The target was ATPase P from Bacillota, possibly a single domain of it.

Target sequence: MDKVLVYDIPGRGTLEIRHLVLDLNGTIAFQGKIRESTRRLINELSRRVKVYVLTADTRGKAHHLCSSLEAEVCLIEKGREKEGKAEFIREKGSGETIALGNGDNDQLMLEASLLGIVVLGEEGCSVPSLLKADMVVKDVDTALGILLDPDTLKATLRG

Starting minibinder: MSDASFLRFKRNREIVLPLDEESARVLARILARHGFSLVSASRRGALSRWRLRRNGRFRALRR

The predicted pose of the binder on its target:
């Protein structure tokens, strides 16, 4: 059976999410590290949805940092990160994709996704990304936890 | 749904702030300066569930 997260949101219908797209630096990784709690939540989600990590880092560096993640690491062309991330979302299917980001290079990806989530860093987030987001969290673990529990996402989006 | 229809549909959606009350208040103020209005505010446990919607402001641009 294909991996899909199904959310039934009153007034909006049923969302069928097949792709979870995560920006790496500043979103799931801080100062070159991914917390163990974040790794566990990503790996739990990977049992239910296809997970991708997008980065412009070198292949060796990205694979080292993401080595214990059940996620596909996808390299984005340097110098075109904003556009390249959005193109990735559109190719996977905007209406089946949730994306997490925080920086200026994530704004188009968040806009193109069915649900774009901005994660605040220690210095906040990019204002363009804030203005294009559907949800804002302070801690990436909060967002991942919300996504793992359909009743929690339903309550968050409808009150 | 087509991609074009999806993008038009998404632009009318709200932004939700599941944050502590102080952070939600700060971000709502920023969003208000950028044409959003508070639709509802509620609390669930330690997190506020503030929702804001982009105002339908529009200016005719003559070019």
């Amino acid at each position: 059976m294909d991996k899909v997260l199904v959310y039934d949101i009153p007034g909006r219908g049923t969302l069928e999410i097949r792709h979870l797209v995560l920006d790496l630096n500043g979103t799931i990784a801080f100062q070159g590290k991914i917390r163990e709690s974040t790794r566990r939540l990503i790996n739990e989600l990977s049992r239910r949805v296809k997970v991708y990590v997008l980065t412009a880092d070198t292949r060796g560096k990205a694979h080292h940092l993401c080595s214990s993640l059940e996620a596909e690491v996808c390299l984005i062309e340097k110098g075109r990160e904003k556009e390249g991330k959005a193109e990735f979302i559109r190719e996977k299917g905007s209406g089946e994709t949730i994306a997490l980001g925080n920086g200026d290079n994530d704004q188009l990806m968040l806009e193109a996704s069915l649900l774009g989530i901005v994660v605040l860093g220690e210095e906040g987030c990019s204002v363009p990304s804030l203005l294009k987001a559907d949800m804002v969290v302070k801690d990436v673990d909060t967002a991942l936890g919300i996504l793992l529990d359909p009743d929690t996402l339903k309550a968050t989006l409808r009150g | 749904m087509s991609d074009a229809s999806f993008l038009r549909f998404k632009r009318n959606r709200e932004i939700v702030l599941p944050l502590d009350e102080e952070s939600a208040r700060v971000l709502a103020r920023i969003l208000a300066r950028h044409g959003f209005s508070l639709v509802s505010a509620s609390r669930r446990g330690a997190l506020s569930r503030w929702r804001l919607r982009r105002n339908g402001r529009f200016r005719a641009l003559r070019r």

All structures were predicted, and every judgment of binding comes from their computed interfaces, not from experiment.

The first variant of the binder was V16S/L19E/L31M/R49Q. V16 paired its backbone with target D134 and V136, L19 lay against target V136–K138, L31 touched target L130, and R49 engaged target A155 and T156. The model rated this variant less likely to bind than the starting design, which remained the baseline. S16 kept the strand pairing and M31 added target L131, but E19 and Q49 held no stable contacts, suggesting that backbone pairing needed support from side chains.

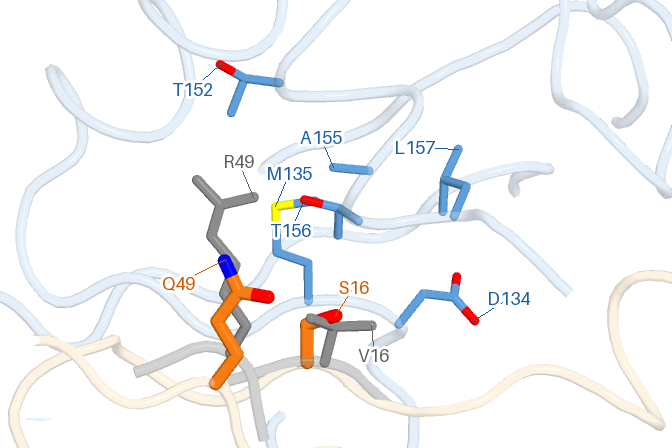
V16S and R49Q near target D134, M135 and T156, with old side chains gray, new ones orange and target residues blue, as in all close-ups. These views use one predicted model apiece and draw its polar contacts as dashes; some don't hold up in repeat predictions, and the text doesn't count them.

F9W/I15T changed F9, which had no regular partner, and I15, which rested on target A133, D134 and V136. Binding became far less likely by the model, which could not place the binder reliably. Threonine may have been too small and polar for position 15, though the two mutations were not separated here.

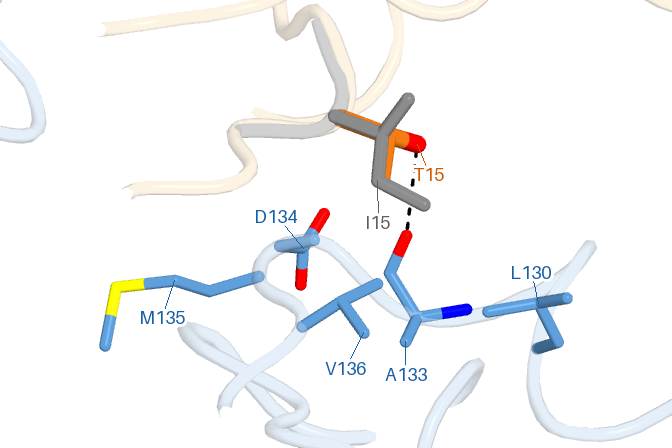
I15T near target A133, D134 and V136.

In F6W/K10I/L17M/L31H, F6 had covered target S94, G95, S113 and L114, while K10 had hydrogen-bonded to the target S113 backbone and formed a salt bridge with target D134. L17 and L31 had met target V136 and L130. Predicted binding was far less likely, and the binder's position was uncertain. Isoleucine cannot reproduce lysine's polar bonds, one of several possible causes.

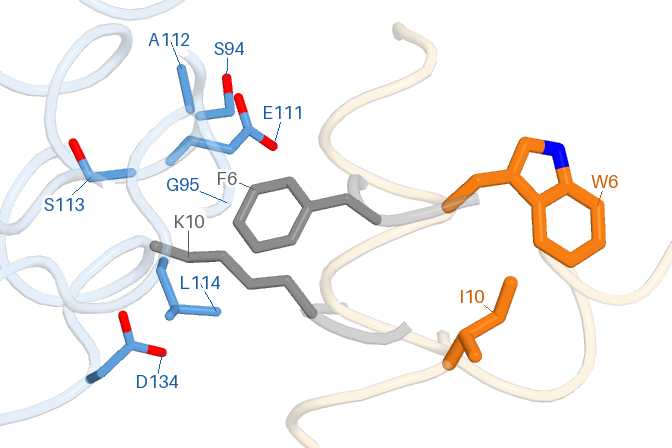
F6W and K10I, overlaid on the baseline pose, near target S113, L114 and D134.

R11K/R13V/V16W/R49H replaced two arginines without lasting contacts, the strand-pairing V16, and R49, which bonded to the target A155 backbone. The model found it much less likely to bind and gave no dependable arrangement. Tryptophan might have crowded the paired strands, and histidine lacks arginine's reach.

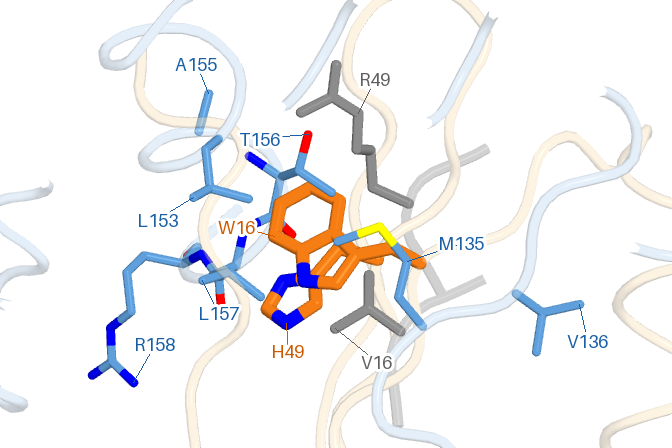
V16W and R49H, overlaid on the baseline pose, near target M135, A155 and T156.

F6M/L7P/K10V/V16I altered F6 and K10, both beside target S113, along with the unengaged L7 and the paired V16. This variant was modelled as less likely to bind. P7 and V10 touched target L114, and I16 reached target T156 and L157, but M6 disengaged and the lysine's bonds vanished. The new nonpolar contacts apparently did not compensate, and proline may have strained the first helix.

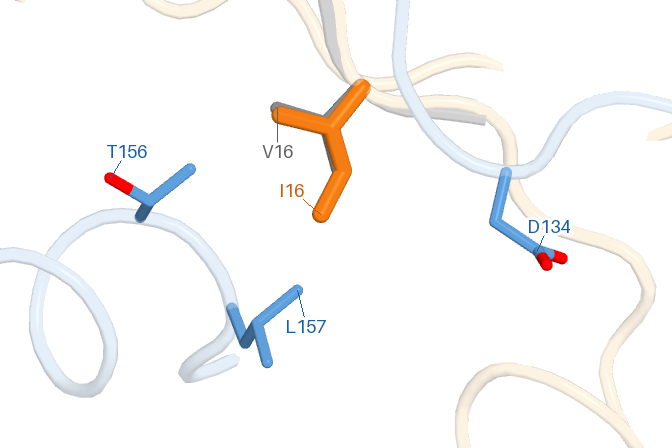
V16I with target D134, T156 and L157.

R13L/E14D/L17E/R51Q involved the unengaged R13, E14 at the fringe of target R12 and D134, L17 on target V136, and R51, bonded to the target R158 backbone. The predicted chance of binding fell sharply, with no trustworthy complex. Placing a charge against nonpolar V136 was one plausible cost.

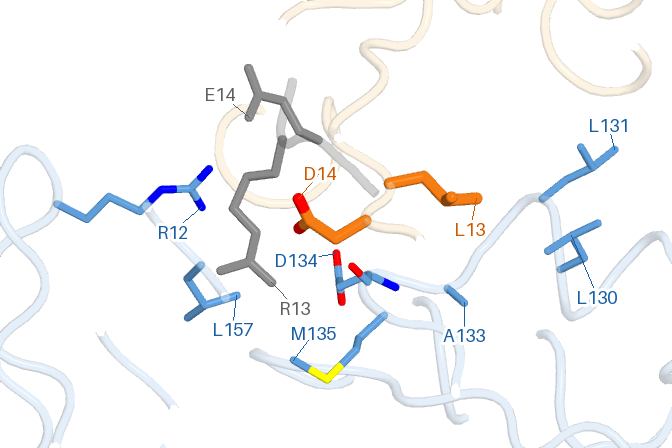
R13L and E14D, overlaid on the baseline pose, near target R12 and D134.

F9W/L61S changed two residues that made no consistent contact. By the model it was more likely to bind, and it became the baseline. W9 settled against target R12, L15 and L114 and hydrogen-bonded to the L114 backbone, while S61 stayed unengaged. The larger indole ring, with its NH donor, probably supplied the gain, which also implicated I15T in the earlier result with F9W.

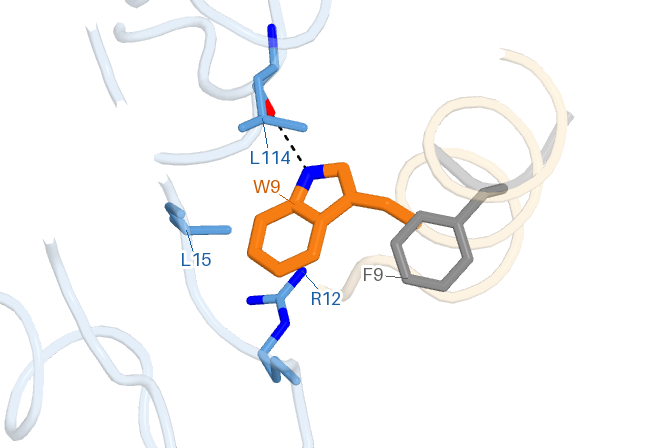
F9W with target R12, L15 and L114.

K10N/L19A/H34N/R49E removed the lysine bridging to target D134, the leucine on target V136–K138, the histidine on target L131 and the arginine at target A155 and T156. The model judged binding far less likely and could not settle on a placement. Shorter side chains at 10 and 19, with a reversed charge at 49, may have undone several anchors together.

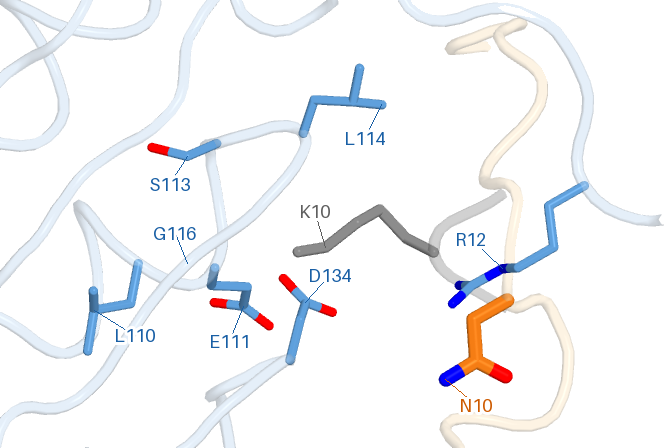
K10N, overlaid on the baseline pose, near target S113 and D134.

K10H/V16F again changed the partner of target S113 and D134, together with V16, which now also touched target T156. Much less likely to bind was the model's verdict, and the docking was unreliable. Histidine is short and mostly uncharged, and phenylalanine may have been too bulky, so either could have been responsible.

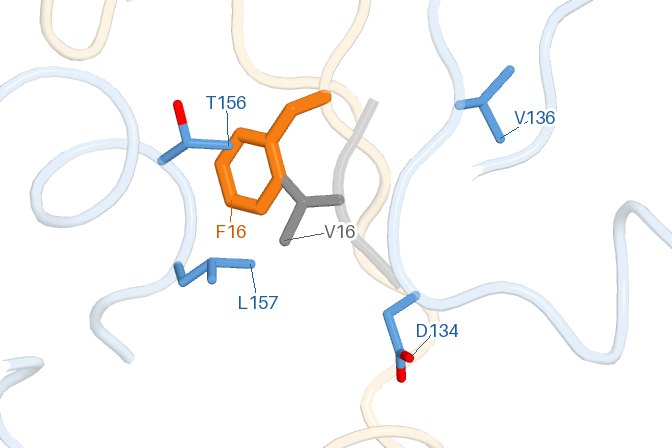
V16F near target D134, V136, T156 and L157.

F6Y/R13M/L31F/R49T changed F6 on the patch around target L114, L31 on target L130, and two arginines. R13 by now bonded to target L131 and D134, and R49 to target A155. The variant was predicted to be less likely to bind. Y6 gained hydrogen bonds to the target E111 and A112 backbones, and F31 added target L131, but M13 lost its polar bonds and T49 only grazed target T156. Losing the arginines may have outweighed those additions.

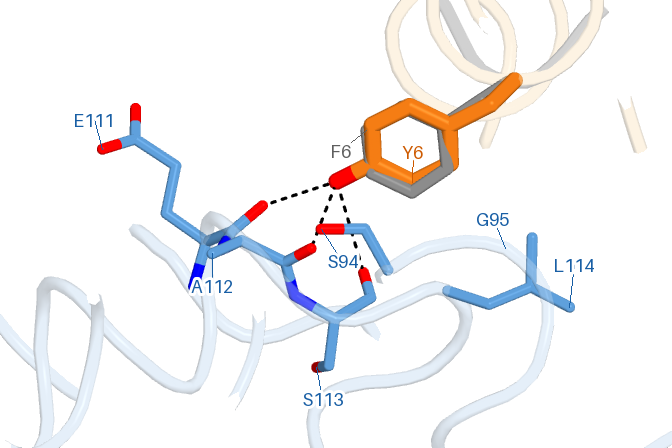
F6Y near target E111, A112, S113 and L114.

S23D/L27V replaced a serine hydrogen-bonded to target K138 and a leucine touching target L120, L130 and V136. The modelled likelihood of binding rose, and both mutations were carried forward. The contacts did not explain this: D23 only brushed K138, V27 retained just L130, and binder D20 lost its salt bridge to K138. General attraction between aspartate and lysine may have helped.

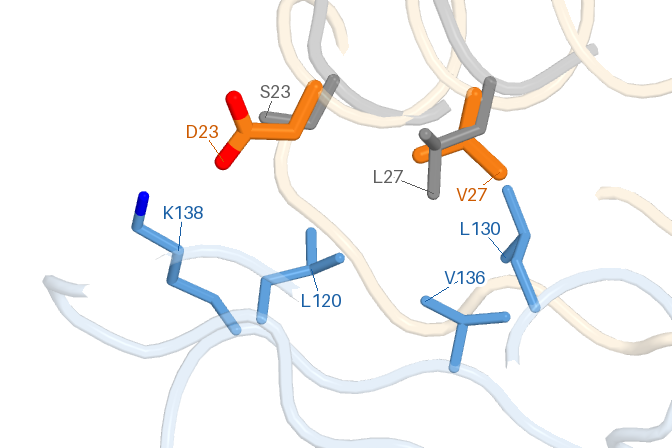
L27V and S23D near target L120, L130, V136 and K138.

F6T/L31K changed two hydrophobic residues, F6 across target S94, G95 and A112–L114, and L31 on target L130. The model made this variant far less likely to bind and left its orientation unresolved. Threonine offers little of a ring's surface, and lysine would bring charge to a nonpolar patch.

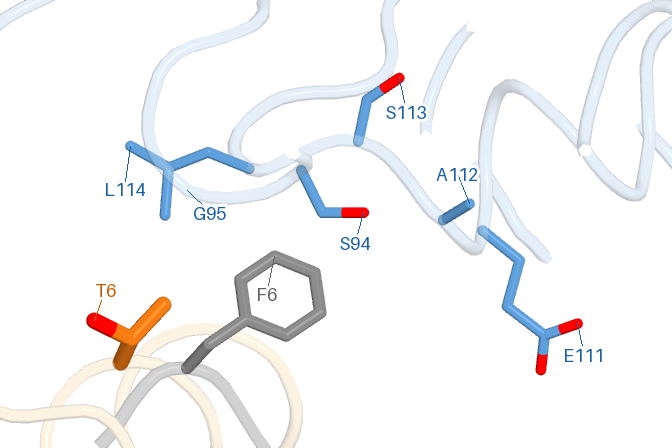
F6T near target S94, G95, S113 and L114.

In E14M/V16L, E14 had only skimmed target D134, and V16 had paired with the target strand and touched target T156. The predicted likelihood of binding was essentially unchanged, so the baseline stood. M14 remained peripheral, while L16 kept the pairing and added target M135 and L157. Position 16 seemed to tolerate leucine without clear benefit.

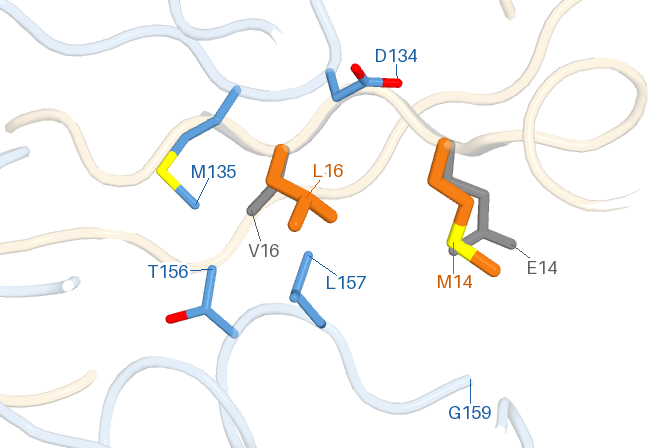
V16L and E14M near target D134, M135, T156 and L157.

R11A/P18L/V27Y/H34N changed the unengaged R11, P18 on target M135 and I146, V27 on target L130, and H34 on target L131. This combination was more likely to bind by the model and became the baseline. L18 formed a backbone hydrogen bond with target V136, plausibly because leucine has the amide hydrogen that proline lacks. Y27 spanned target L120 and L130, N34 kept target L131, and A11 stayed unengaged. Binder D23 also formed a salt bridge with target K138. No single mutation could be credited.

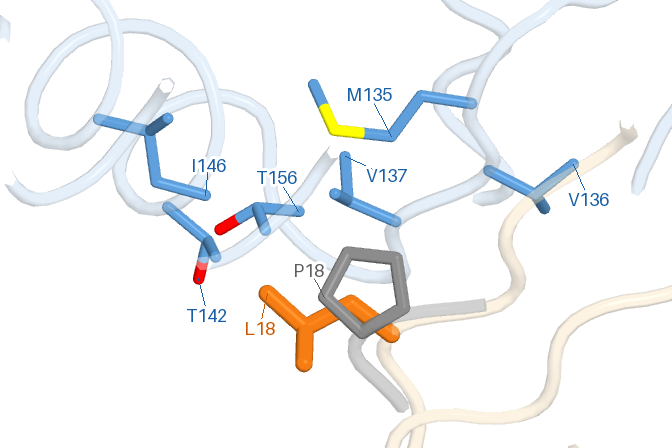
P18L near target M135, V136 and I146.

I30V/L31H/N34Q/R49P altered three helix residues lying on target V127, L130 and L131, and the arginine bonded to the target T156 and R158 backbones. According to the model, binding was far less likely. V30 lost V127, H31 and Q34 stayed in contact, and P49 disengaged, while binder I15 and F36 left target L131. Weaker hydrophobic packing and a proline within a strand could both have contributed.

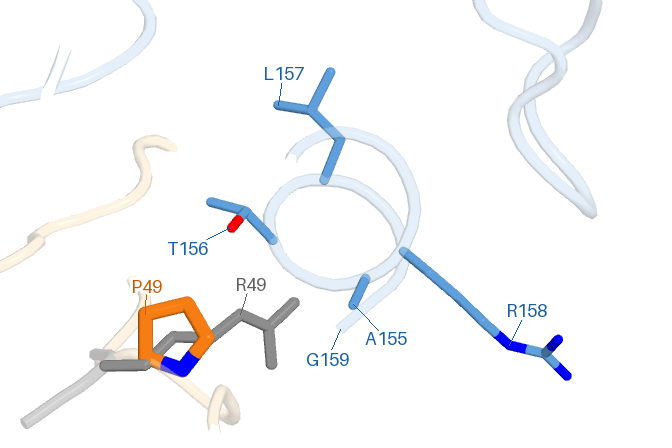
R49P near target A155, T156 and R158.

E14V/V39L changed E14, in marginal contact with target D134, and V39, which had no regular partner. The model considered it about as likely to bind, and neither mutation was kept. V14 remained marginal and L39 unengaged, consistent with both lying outside the main interface.

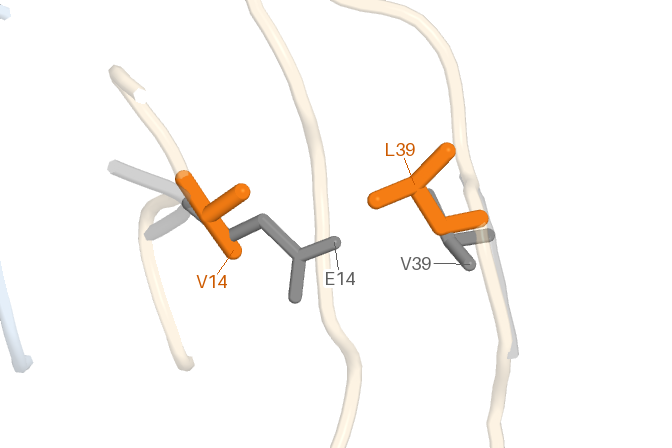
E14V and V39L, with no target residue close enough to draw.

The best design combined F9W/R11A/P18L/S23D/L27Y/H34N/L61S. It had a confidently predicted interface and was, by the model, far more likely to bind than the starting design.

Final sequence: MSDASFLRWKANREIVLLLDEEDARVYARILARNGFSLVSASRRGALSRWRLRRNGRFRASRR

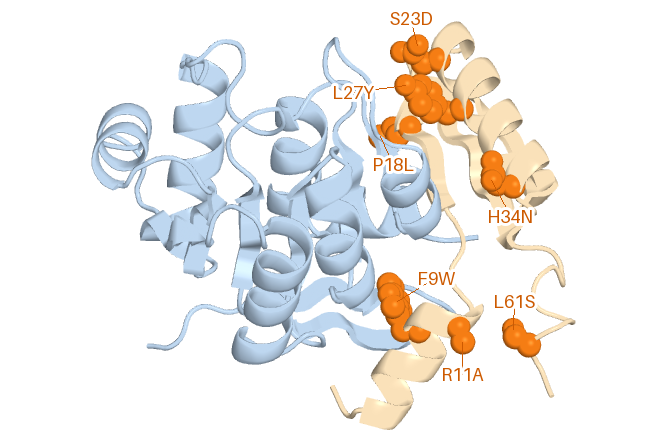
The final complex, with the target pale blue, the binder pale orange and side chains that differ from the start as orange spheres.

For this target, the predictions favored a binder strand paired with target D134–V136, with a modest aliphatic residue at 16, a backbone donor at 18, and hydrophobic side chains at 15, 17 and 19. They favored F6 and W9 around target L114, and Y27, I30 and L31 over target L120, V127 and L130. The preferred polar anchors were K10 and R13 at target D134, D23 at target K138, and R49 along the backbone near target T156, whereas positions 14 and 39 seemed to matter little.

Every variant replacing F6, K10, L31 or R49 was predicted to be less likely to bind, as were those with an aromatic residue at 16 or a polar one at 15, 17 or 19. These mutations always came in combination, so the case for avoiding any one of them remained an inference.